# Mutating an antibody Fv against a helix-turn-helix domain protein

Target, a helix-turn-helix domain protein: MEIRCRLGELLEERGLMKKFIAKKLEVSPQTVSSWIHNNHFIPMDKAFWLADFLGVKVDDLYEIKKDPQ

Starting heavy and light variable domains, each numbered sequentially: VH: EVQLQQSGTVLARPGASVKMSCKASGYTFTSYALHWVKQRPGQGLEWIGTINRDGRTASYNQKFKGKAKLTAVTSASTAYMEVSSLTNEDSAVYYCTREIDFFNPGLGYWGQGTSVTVSS VL: DVLMTQTPLSLPVSLGDQASISCRSSQSSESRILALLLEWYLQKPGQSPKLLIYKASNRFSGVPDRFSGSGSGTDFTLKISRVEAEDLGVYYCFQPSLDDTFGGGTKLEIK

Folding the sequences together gives this model.
């Protein structure tokens, strides 16, 4: 089972910069990058904010891939 | 009731610094960031920056980096702005303001403003 | 960087008129989401600014329904269906961005 963050593509589709998200969530741009690259999970409070802001469900911030192997 | 009470009028000399305050009440201070806005006489509004809800980290409009310093004492529910190296261009009313709530970014709550006059 | 251009700079009206104020963003690279965050403020003489509209079209608490916001992309409009004396003052649009930018203002005044 692999859990992949979709924040990077959701931001790109909407023309949003990581720096803008970092400013709004009061984190560093490096922290946003760490979420996008699956180094850290998005904290739940920030995940709910992002979902509301991006017009998606919290579940849409992540993709769950079951390994067929 | 959310209220932002700002410190009183300041008359200052060129080259000095001024530190003004914004005391918040009616909500949990660390739940929301505070924004600062400048308005010169007869001019429009300029966003200065934001002090984060934890009271430790600030973001600034590039124009105001090095000119303004935003701080807070969270135990006193008070934010501060220091404007340094004052010139006539710094004569303005300065507002503190807060967003409506967690999901809605509009600046719904405003202080009454602090007037700063830099005498030449 | 984003520039917000408001037109007109001054809008003389008679009480009871419809008024329309425009706000235009200079940058086409702004996302559709940032466009939806546009806000409108009114500052009456001697007062602090007051929020009227957030997220382009949502009226803030206590704002009369004669105020409406609309627009998308780079072009936004605030309409006042029947101007009252309490509506006089300077209107500002505001776009959340990296630098959080106010428009230059539109003064609504009596003819």
């Amino acid at each position: 089972m692999e859990i992949r963050c979709r924040l990077g593509e959701l931001l790109e589709e909407r023309g949003l910069m990581k720096k803008f998200i970092a400013k709004k969530l009061e984190v560093s741009p490096q922290t946003v990058s760490s979420w996008i690259h699956n180094n850290h999970f998005i904290p739940m409070d920030k995940a709910f904010w992002l979902a509301d802001f991006l017009g998606v469900k919290v579940d849409d911030l992540y993709e769950i891939k079951k390994d067929p192997q | 009731e959310v209220q932002l009470q700002q410190s009183g009028t300041v008359l200052a000399r060129p080259g000095a610094s001024v530190k003004m305050s914004c005391k918040a009440s009616g909500y949990t201070f660390t739940s929301y960031a505070l924004h600062w806005v400048k308005q010169r006489p007869g001019q429009g509004l300029e966003w200065i920056g934001t002090i984060n809800r934890d009271g430790r980290t600030a973001s600034y409009n590039q124009k105001f980096k090095g000119k303004a310093k935003l701080t807070a004492v969270t135990s006193a529910s008070t934010a501060y702005m220091e404007v340094s190296s004052l010139t006539n261009e710094d004569s303005a009313v300065y507002y503190c303001t807060r967003e409506i709530d967690f999901f809605n970014p509009g600046l719904g709550y405003w202080g009454q403003g602090t007037s700063v006059t830099v005498s030449s | 960087d984003v520039l917000m251009t408001q037109t007109p700079l001054s809008l003389p009206v008679s009480l009871g008129d419809q008024a329309s104020i425009s706000c235009r963003s200079s940058q086409s690279s702004e996302s559709r989401i940032l466009a939806l965050l546009l806000e409108w403020y009114l500052q009456k003489p001697g007062q602090s600014p007051k929020l009227l509209i957030y997220k382009a079209s949502n009226r803030f608490s206590g704002v009369p329904d004669r105020f409406s916001g609309s627009g998308s992309g780079t072009d936004f409009t605030l309409k006042i269906s029947r101007v009252e004396a309490e509506d006089l003052g300077v209107y500002y649009c505001f776009q959340p961005s990296l630098d959080d930018t106010f428009g230059g203002g539109t003064k609504l005044e009596i003819k």

All structures and binding outcomes here are computed predictions, and none was measured experimentally.

## Step 1: heavy p.Arg53Tyr

Heavy Arg53, in CDR-H2, packed against target Glu26, forming a salt bridge and a hydrogen bond involving the backbone. Tyrosine reduced predicted binding, so the starting sequence remained the working design. The variant had no reliable pose, but losing the positive charge beside a carboxylate is a likely cause.

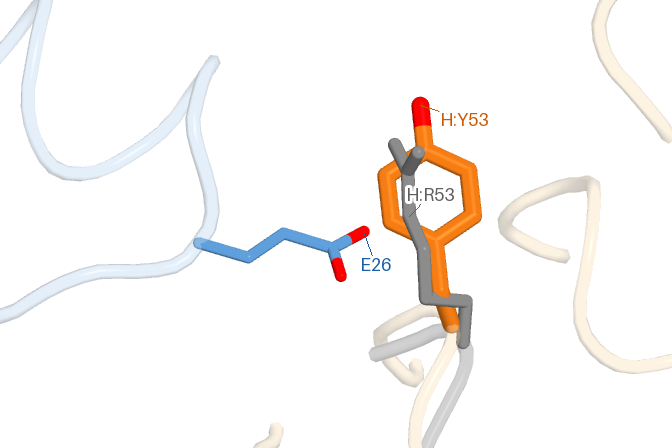
Heavy p.Arg53Tyr overlaid on the earlier pose near Glu26, with the old side chain gray, the new one orange and target residues blue. Only one of the repeated predictions is pictured each time, with dashes for its possible hydrogen bonds; some don't hold up in repeat predictions, and the text doesn't count them.

## Step 2: heavy p.Arg53His/light p.Leu37Phe

Heavy Arg53 was replaced again, along with light Leu37, a CDR-L1 residue resting on target Phe20 and Phe53. The calculation disfavored the pair, which was dropped. No dependable complex emerged. Histidine is short and mostly neutral, so it probably could not replace the salt bridge, though the bulkier phenylalanine may also have interfered.

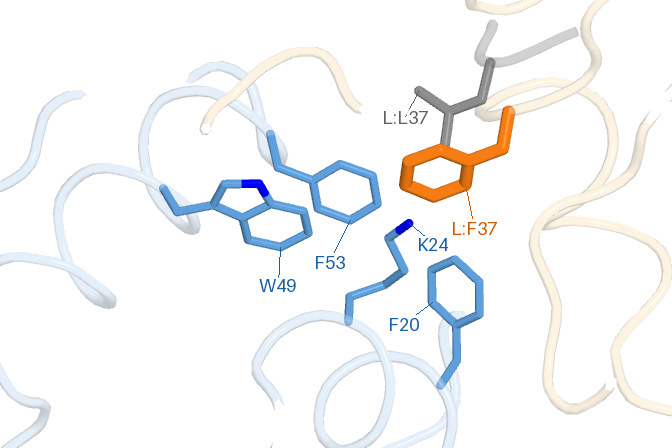
Light p.Leu37Phe with target Phe20, Lys24, Trp49 and Phe53.

## Step 3: heavy p.Asn52Tyr/light p.Asp100Gln

Heavy Asn52 in CDR-H2 lay against target Glu26, and light Asp100 in CDR-L3 formed a salt bridge with target Lys23. Predicted affinity fell, and neither mutation was kept. With the pose uncertain, crowding by the tyrosine and loss of the negative charge were both plausible explanations.

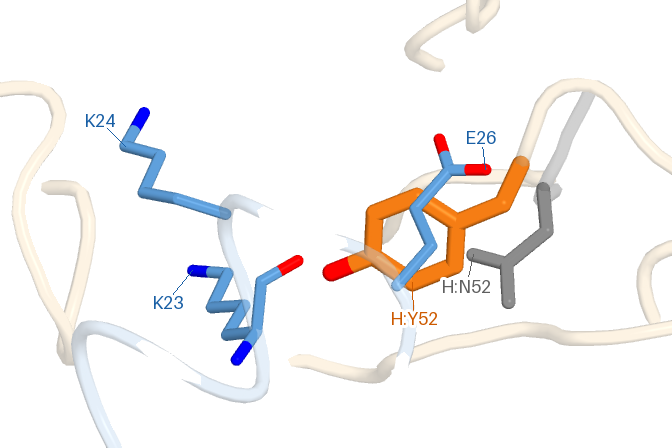
Heavy p.Asn52Tyr overlaid on the earlier pose beside target Lys23, Lys24 and Glu26.

## Step 4: light p.Ser31Gly/p.Leu98Ser

Light Ser31 in CDR-L1 had no lasting target contact. Light Leu98 in CDR-L3 packed against target Met17, Lys19 and Phe20 and made a backbone hydrogen bond with Lys23. Predicted binding was reduced and the pair was discarded. The variant could not be placed reliably; serine may have left a greasy patch uncovered, or glycine may have loosened its loop.

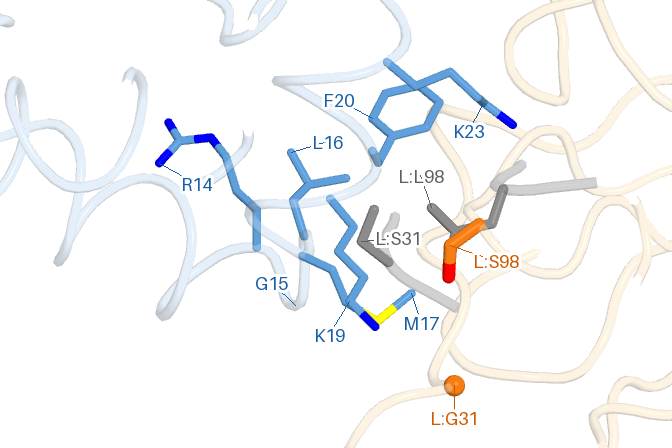
Light p.Ser31Gly/p.Leu98Ser with target Arg14 to Met17, Lys19, Phe20 and Lys23.

## Step 5: heavy p.Asn52Ser/light p.Asp100Tyr

These mutations revisited heavy Asn52, beside target Glu26, and light Asp100, paired with target Lys23. The combination was disfavored by the calculation and set aside. Again the pose was unresolved. A small and a large replacement for Asn52 had now fared alike, casting suspicion on what both variants shared, the loss of the aspartate.

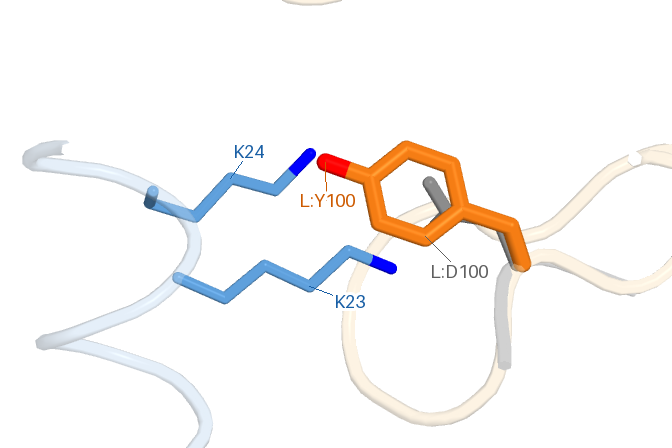
Light p.Asp100Tyr overlaid on the earlier pose near target Lys23 and Lys24.

## Step 6: heavy p.Phe102Tyr

Heavy Phe102 in CDR-H3 packed against target Trp49 and shared a backbone hydrogen bond with it. Predicted binding improved, making this the working design. Tyrosine preserved both interactions and added a hydrogen bond to the backbone of target Asp45. Its hydroxyl probably supplied a polar anchor without sacrificing the ring.

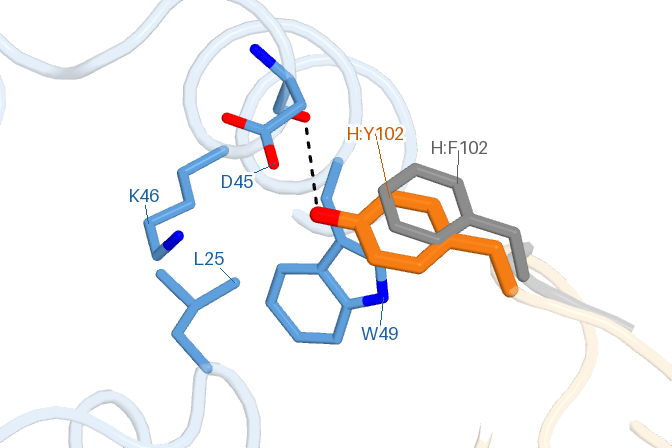
Heavy p.Phe102Tyr with target Leu25, Asp45, Lys46 and Trp49.

## Step 7: light p.Ile33Val

Light Ile33 in CDR-L1 leaned on target Arg14 and Phe53. With valine, predicted affinity fell, so isoleucine stayed. No trustworthy pose was available, but the shorter side chain may have filled this spot less well.

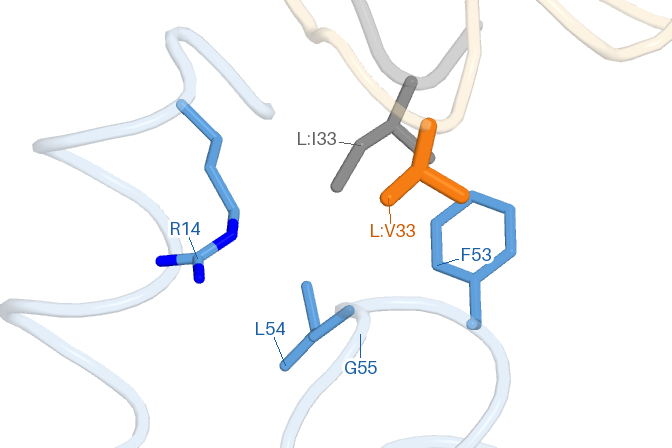
Light p.Ile33Val with target Arg14, Phe53, Leu54 and Gly55.

## Step 8: heavy p.Ala33Arg/light p.Glu30Asp

Heavy Ala33 in CDR-H1 only grazed target Glu26, while light Glu30 in CDR-L1 had no persistent contact. Predicted affinity rose, and both mutations entered the working design.

Heavy Arg33 packed against Glu26, formed a salt bridge with it and hydrogen-bonded to the backbone of target Lys23 and Lys24. Light Asp30 made no steady contact, which suggests the long, positive arginine mattered more, although it was not tested alone. Elsewhere, light Leu37 regained target Phe20, while heavy Trp47 left Lys23 and heavy Glu99 lost a salt bridge to Lys24.

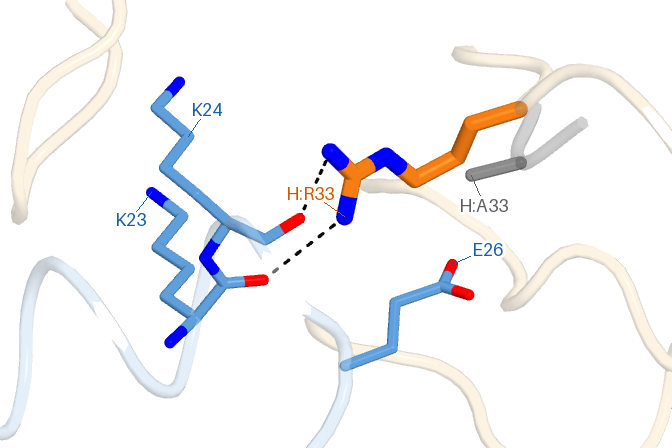
Heavy p.Ala33Arg with target Lys23, Lys24 and Glu26.

## Step 9: heavy p.Tyr102Ser/p.Phe103Tyr

In CDR-H3, heavy Tyr102 engaged target Asp45 and Trp49, and heavy Phe103 covered target Phe48, Trp49 and Asp52. Predicted binding was sharply reduced, and the pair was rejected. No credible pose remained. Stripping the ring from position 102 seems the more damaging change, since position 103 stayed aromatic.

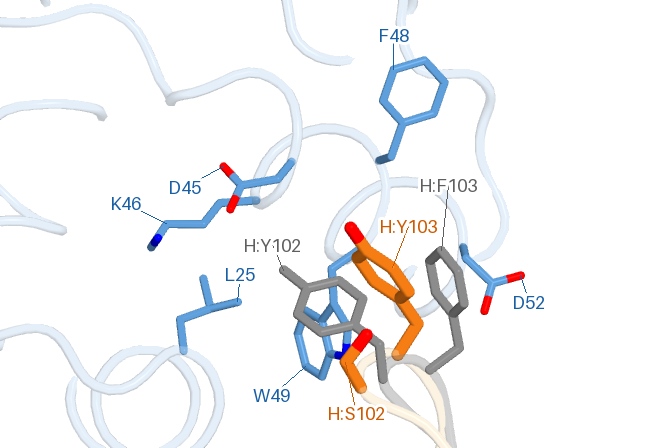
Heavy p.Tyr102Ser/p.Phe103Tyr with target Asp45, Phe48, Trp49, Asp52 and neighbors.

## Step 10: light p.Arg32Val

Light Arg32 in CDR-L1 had no stable partner on the target. Predicted binding was essentially unchanged, and arginine was retained. Valine found no partner either, and light Leu37 slipped off target Phe20. Position 32 apparently contributed little at this stage.

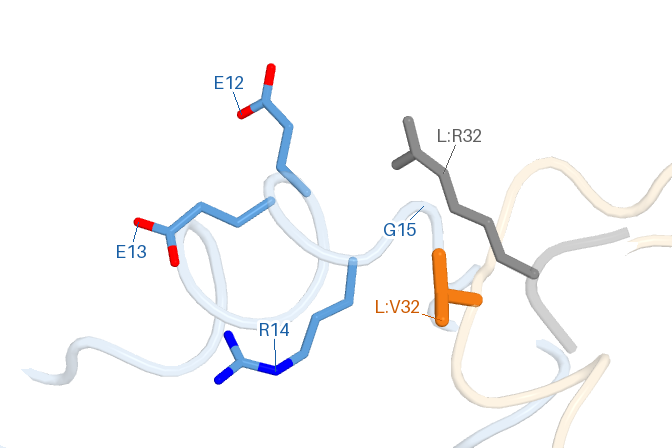
Light p.Arg32Val with target Glu12, Glu13, Arg14 and Gly15.

## Step 11: light p.Lys55Gln/p.Leu98Ser

Light Lys55 in CDR-L2 formed a salt bridge with target Asp52, and light Leu98 still contacted target Met17, Lys19, Phe20 and Lys23. The calculation strongly disfavored the pair, so the working design stood. The pose was too uncertain to interpret. Serine at 98 had now appeared in both this setback and step 4, hinting that hydrophobic bulk mattered there, though the lost charge may have contributed.

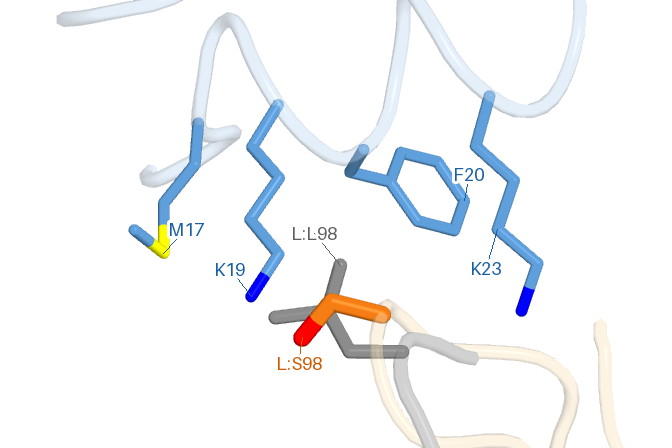
Light p.Leu98Ser with target Met17, Lys19, Phe20 and Lys23.

## Step 12: light p.Leu37Ile

Light Leu37 in CDR-L1 sat against target Phe20 and Phe53. Isoleucine left predicted affinity about level and was not adopted. It touched only Phe53, and heavy Arg33 lost its hydrogen bond to the target Lys23 backbone. Similar size and hydrophobicity probably made the swap tolerable.

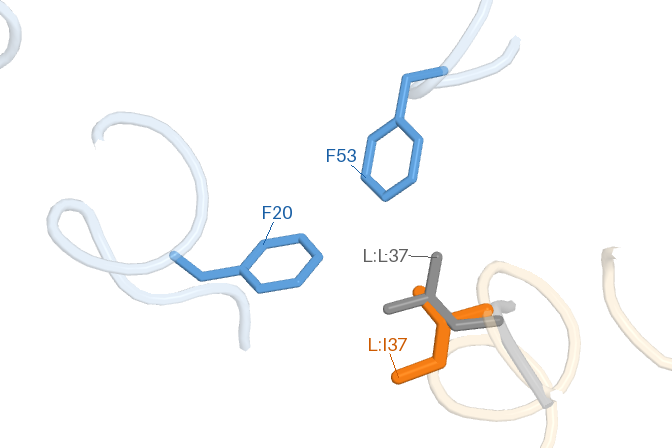
Light p.Leu37Ile with target Phe20 and Phe53.

## Step 13: heavy p.Phe103Tyr/light p.Pro96Glu

Heavy Phe103 packed against target Phe48, Trp49 and Asp52, and light Pro96 in CDR-L3 had a backbone hydrogen bond with target Lys24. Predicted affinity rose greatly, and both mutations were carried forward.

Light Glu96 formed a salt bridge with Lys24, while heavy Tyr103 kept Trp49 and Asp52 but left Phe48. The new charge pair is a plausible cause, especially as heavy Arg33 now lay near the like-charged Lys24, but neither mutation was isolated. Heavy Trp47 and Ser59 also settled against target Lys23. The gain came despite losing the heavy Tyr102 bond to target Asp45 and the light Lys55 bridge to Asp52.

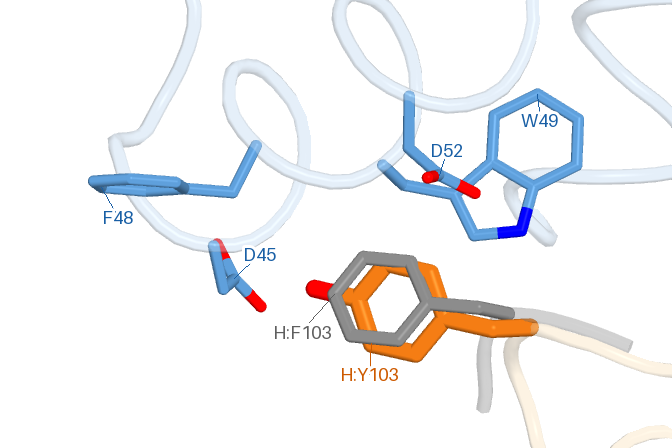
Heavy p.Phe103Tyr with target Asp45, Phe48, Trp49 and Asp52.

## Step 14: light p.Asp100Gln

Light Asp100 in CDR-L3, the salt-bridge partner of target Lys23, was now changed alone. Predicted affinity fell steeply, so aspartate stayed. No convincing pose was found. Glutamine can form hydrogen bonds but is uncharged, which suggests the charge was important, consistent with steps 3 and 5.

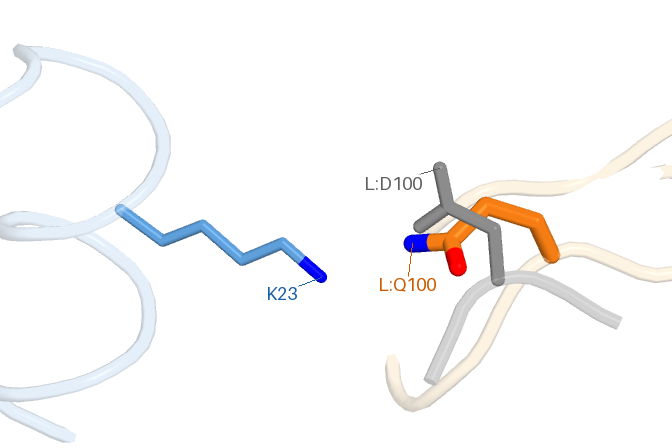
Light p.Asp100Gln with target Lys23.

## Step 15: heavy p.Ser59Tyr

Heavy Ser59 in CDR-H2 touched target Lys23. The calculation favored tyrosine, which joined the working design. It kept that packing and hydrogen-bonded to the backbone of target Val27, probably thanks to its longer reach. Light Arg32 also moved away from the like-charged target Arg14 and bonded to the target Asp52 backbone.

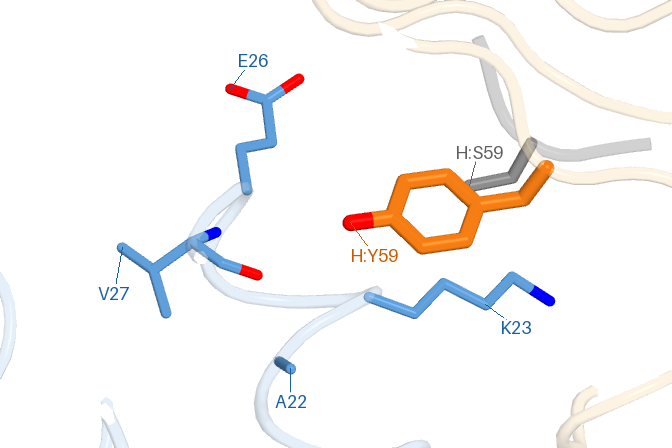
Heavy p.Ser59Tyr with target Ala22, Lys23, Glu26 and Val27.

## Step 16: heavy p.Tyr102Glu/light p.Asp100Ser

Heavy Tyr102 held target Trp49 through packing and a backbone hydrogen bond, while light Asp100 paired with target Lys23. Predicted binding was reduced, and neither mutation was kept. Heavy Glu102 made no lasting contact, heavy Tyr103 also lost Trp49, and light Ser100 offered Lys23 only a hydrogen bond. Losing either the aromatic packing or the charge pair could explain the decline.

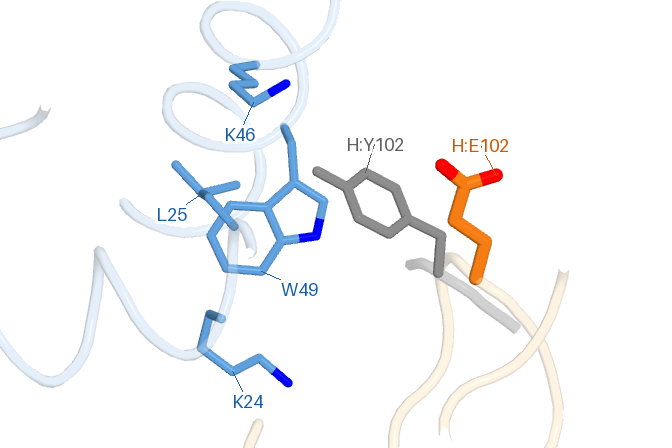
Heavy p.Tyr102Glu with target Lys24, Leu25, Lys46 and Trp49.

## Step 17: heavy p.Tyr59Met/p.Tyr102Val

Heavy Tyr59 contacted target Lys23 and the Val27 backbone, and heavy Tyr102 lay against target Trp49. Predicted affinity fell, so both tyrosines remained. Met59 still packed against Lys23 but lost the hydrogen bond, and Val102 scarcely reached Trp49. Hydrophobicity alone apparently could not replace the tyrosines, though their separate contributions were unresolved.

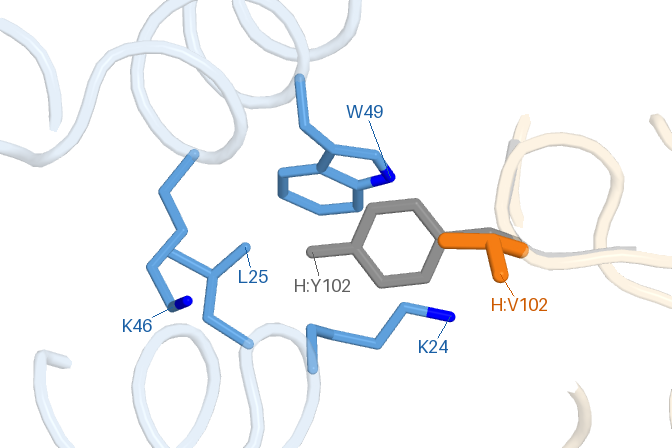
Heavy p.Tyr102Val with target Lys24, Leu25, Lys46 and Trp49.

## Step 18: light p.Ile33Leu

Light Ile33 in CDR-L1 now packed against target Leu16 and Phe53. Leucine was disfavored by the calculation and dropped. It kept those contacts and added target Arg14, so the contacts do not explain the result. Together with step 7, this suggests that isoleucine's particular shape suited the site.

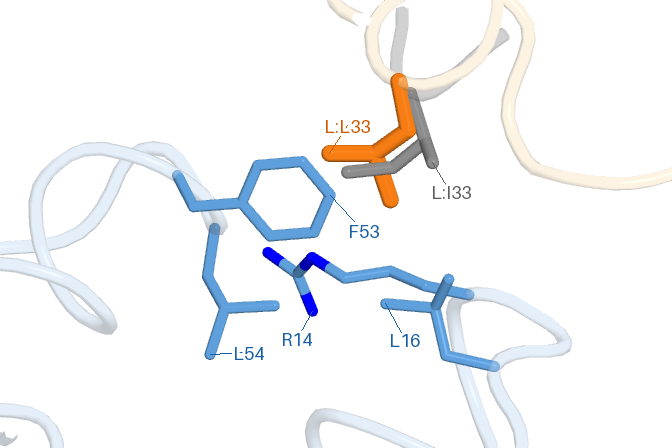
Light p.Ile33Leu with target Arg14, Leu16, Phe53 and Leu54.

## The final design

The best design came from step 15 and carried heavy p.Ala33Arg/p.Ser59Tyr/p.Phe102Tyr/p.Phe103Tyr and light p.Glu30Asp/p.Pro96Glu. Its predicted binding was greatly improved over the start, with a confidently modelled interface.

Final sequence: VH: EVQLQQSGTVLARPGASVKMSCKASGYTFTSYRLHWVKQRPGQGLEWIGTINRDGRTAYYNQKFKGKAKLTAVTSASTAYMEVSSLTNEDSAVYYCTREIDYYNPGLGYWGQGTSVTVSS VL: DVLMTQTPLSLPVSLGDQASISCRSSQSSDSRILALLLEWYLQKPGQSPKLLIYKASNRFSGVPDRFSGSGSGTDFTLKISRVEAEDLGVYYCFQESLDDTFGGGTKLEIK

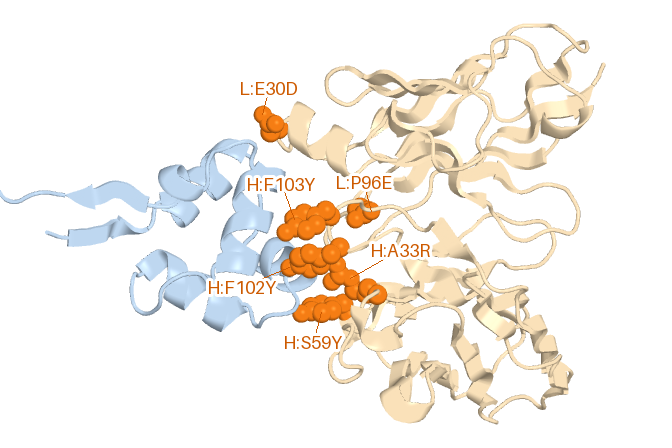
The final complex, with the target pale blue, the binder pale orange and side chains that differ from the start as orange spheres.

## What this target wants from a binder

The predictions favored complementary charges along target Lys23, Lys24 and Glu26: aspartate at light 100 for Lys23, glutamate at light 96 for Lys24, and arginines at heavy 33 and 53 for Glu26. Evidence was clearest for light Asp100 and heavy Arg53, which were each mutated alone.

They also favored aromatic rings at heavy 102 and 103 against target Trp49, and tyrosine at heavy 59 to cover target Lys23 and reach the Val27 backbone. The hydrophobic surface around target Leu16, Phe20 and Phe53 suited aliphatic side chains: isoleucine at light 33, leucine or isoleucine at light 37, and probably leucine at light 98.

By these calculations, the changes to avoid were neutralizing light Asp100 or heavy Arg53, reshaping light Ile33 and, judging from paired mutations, shrinking light Leu98 or removing the ring at heavy 102.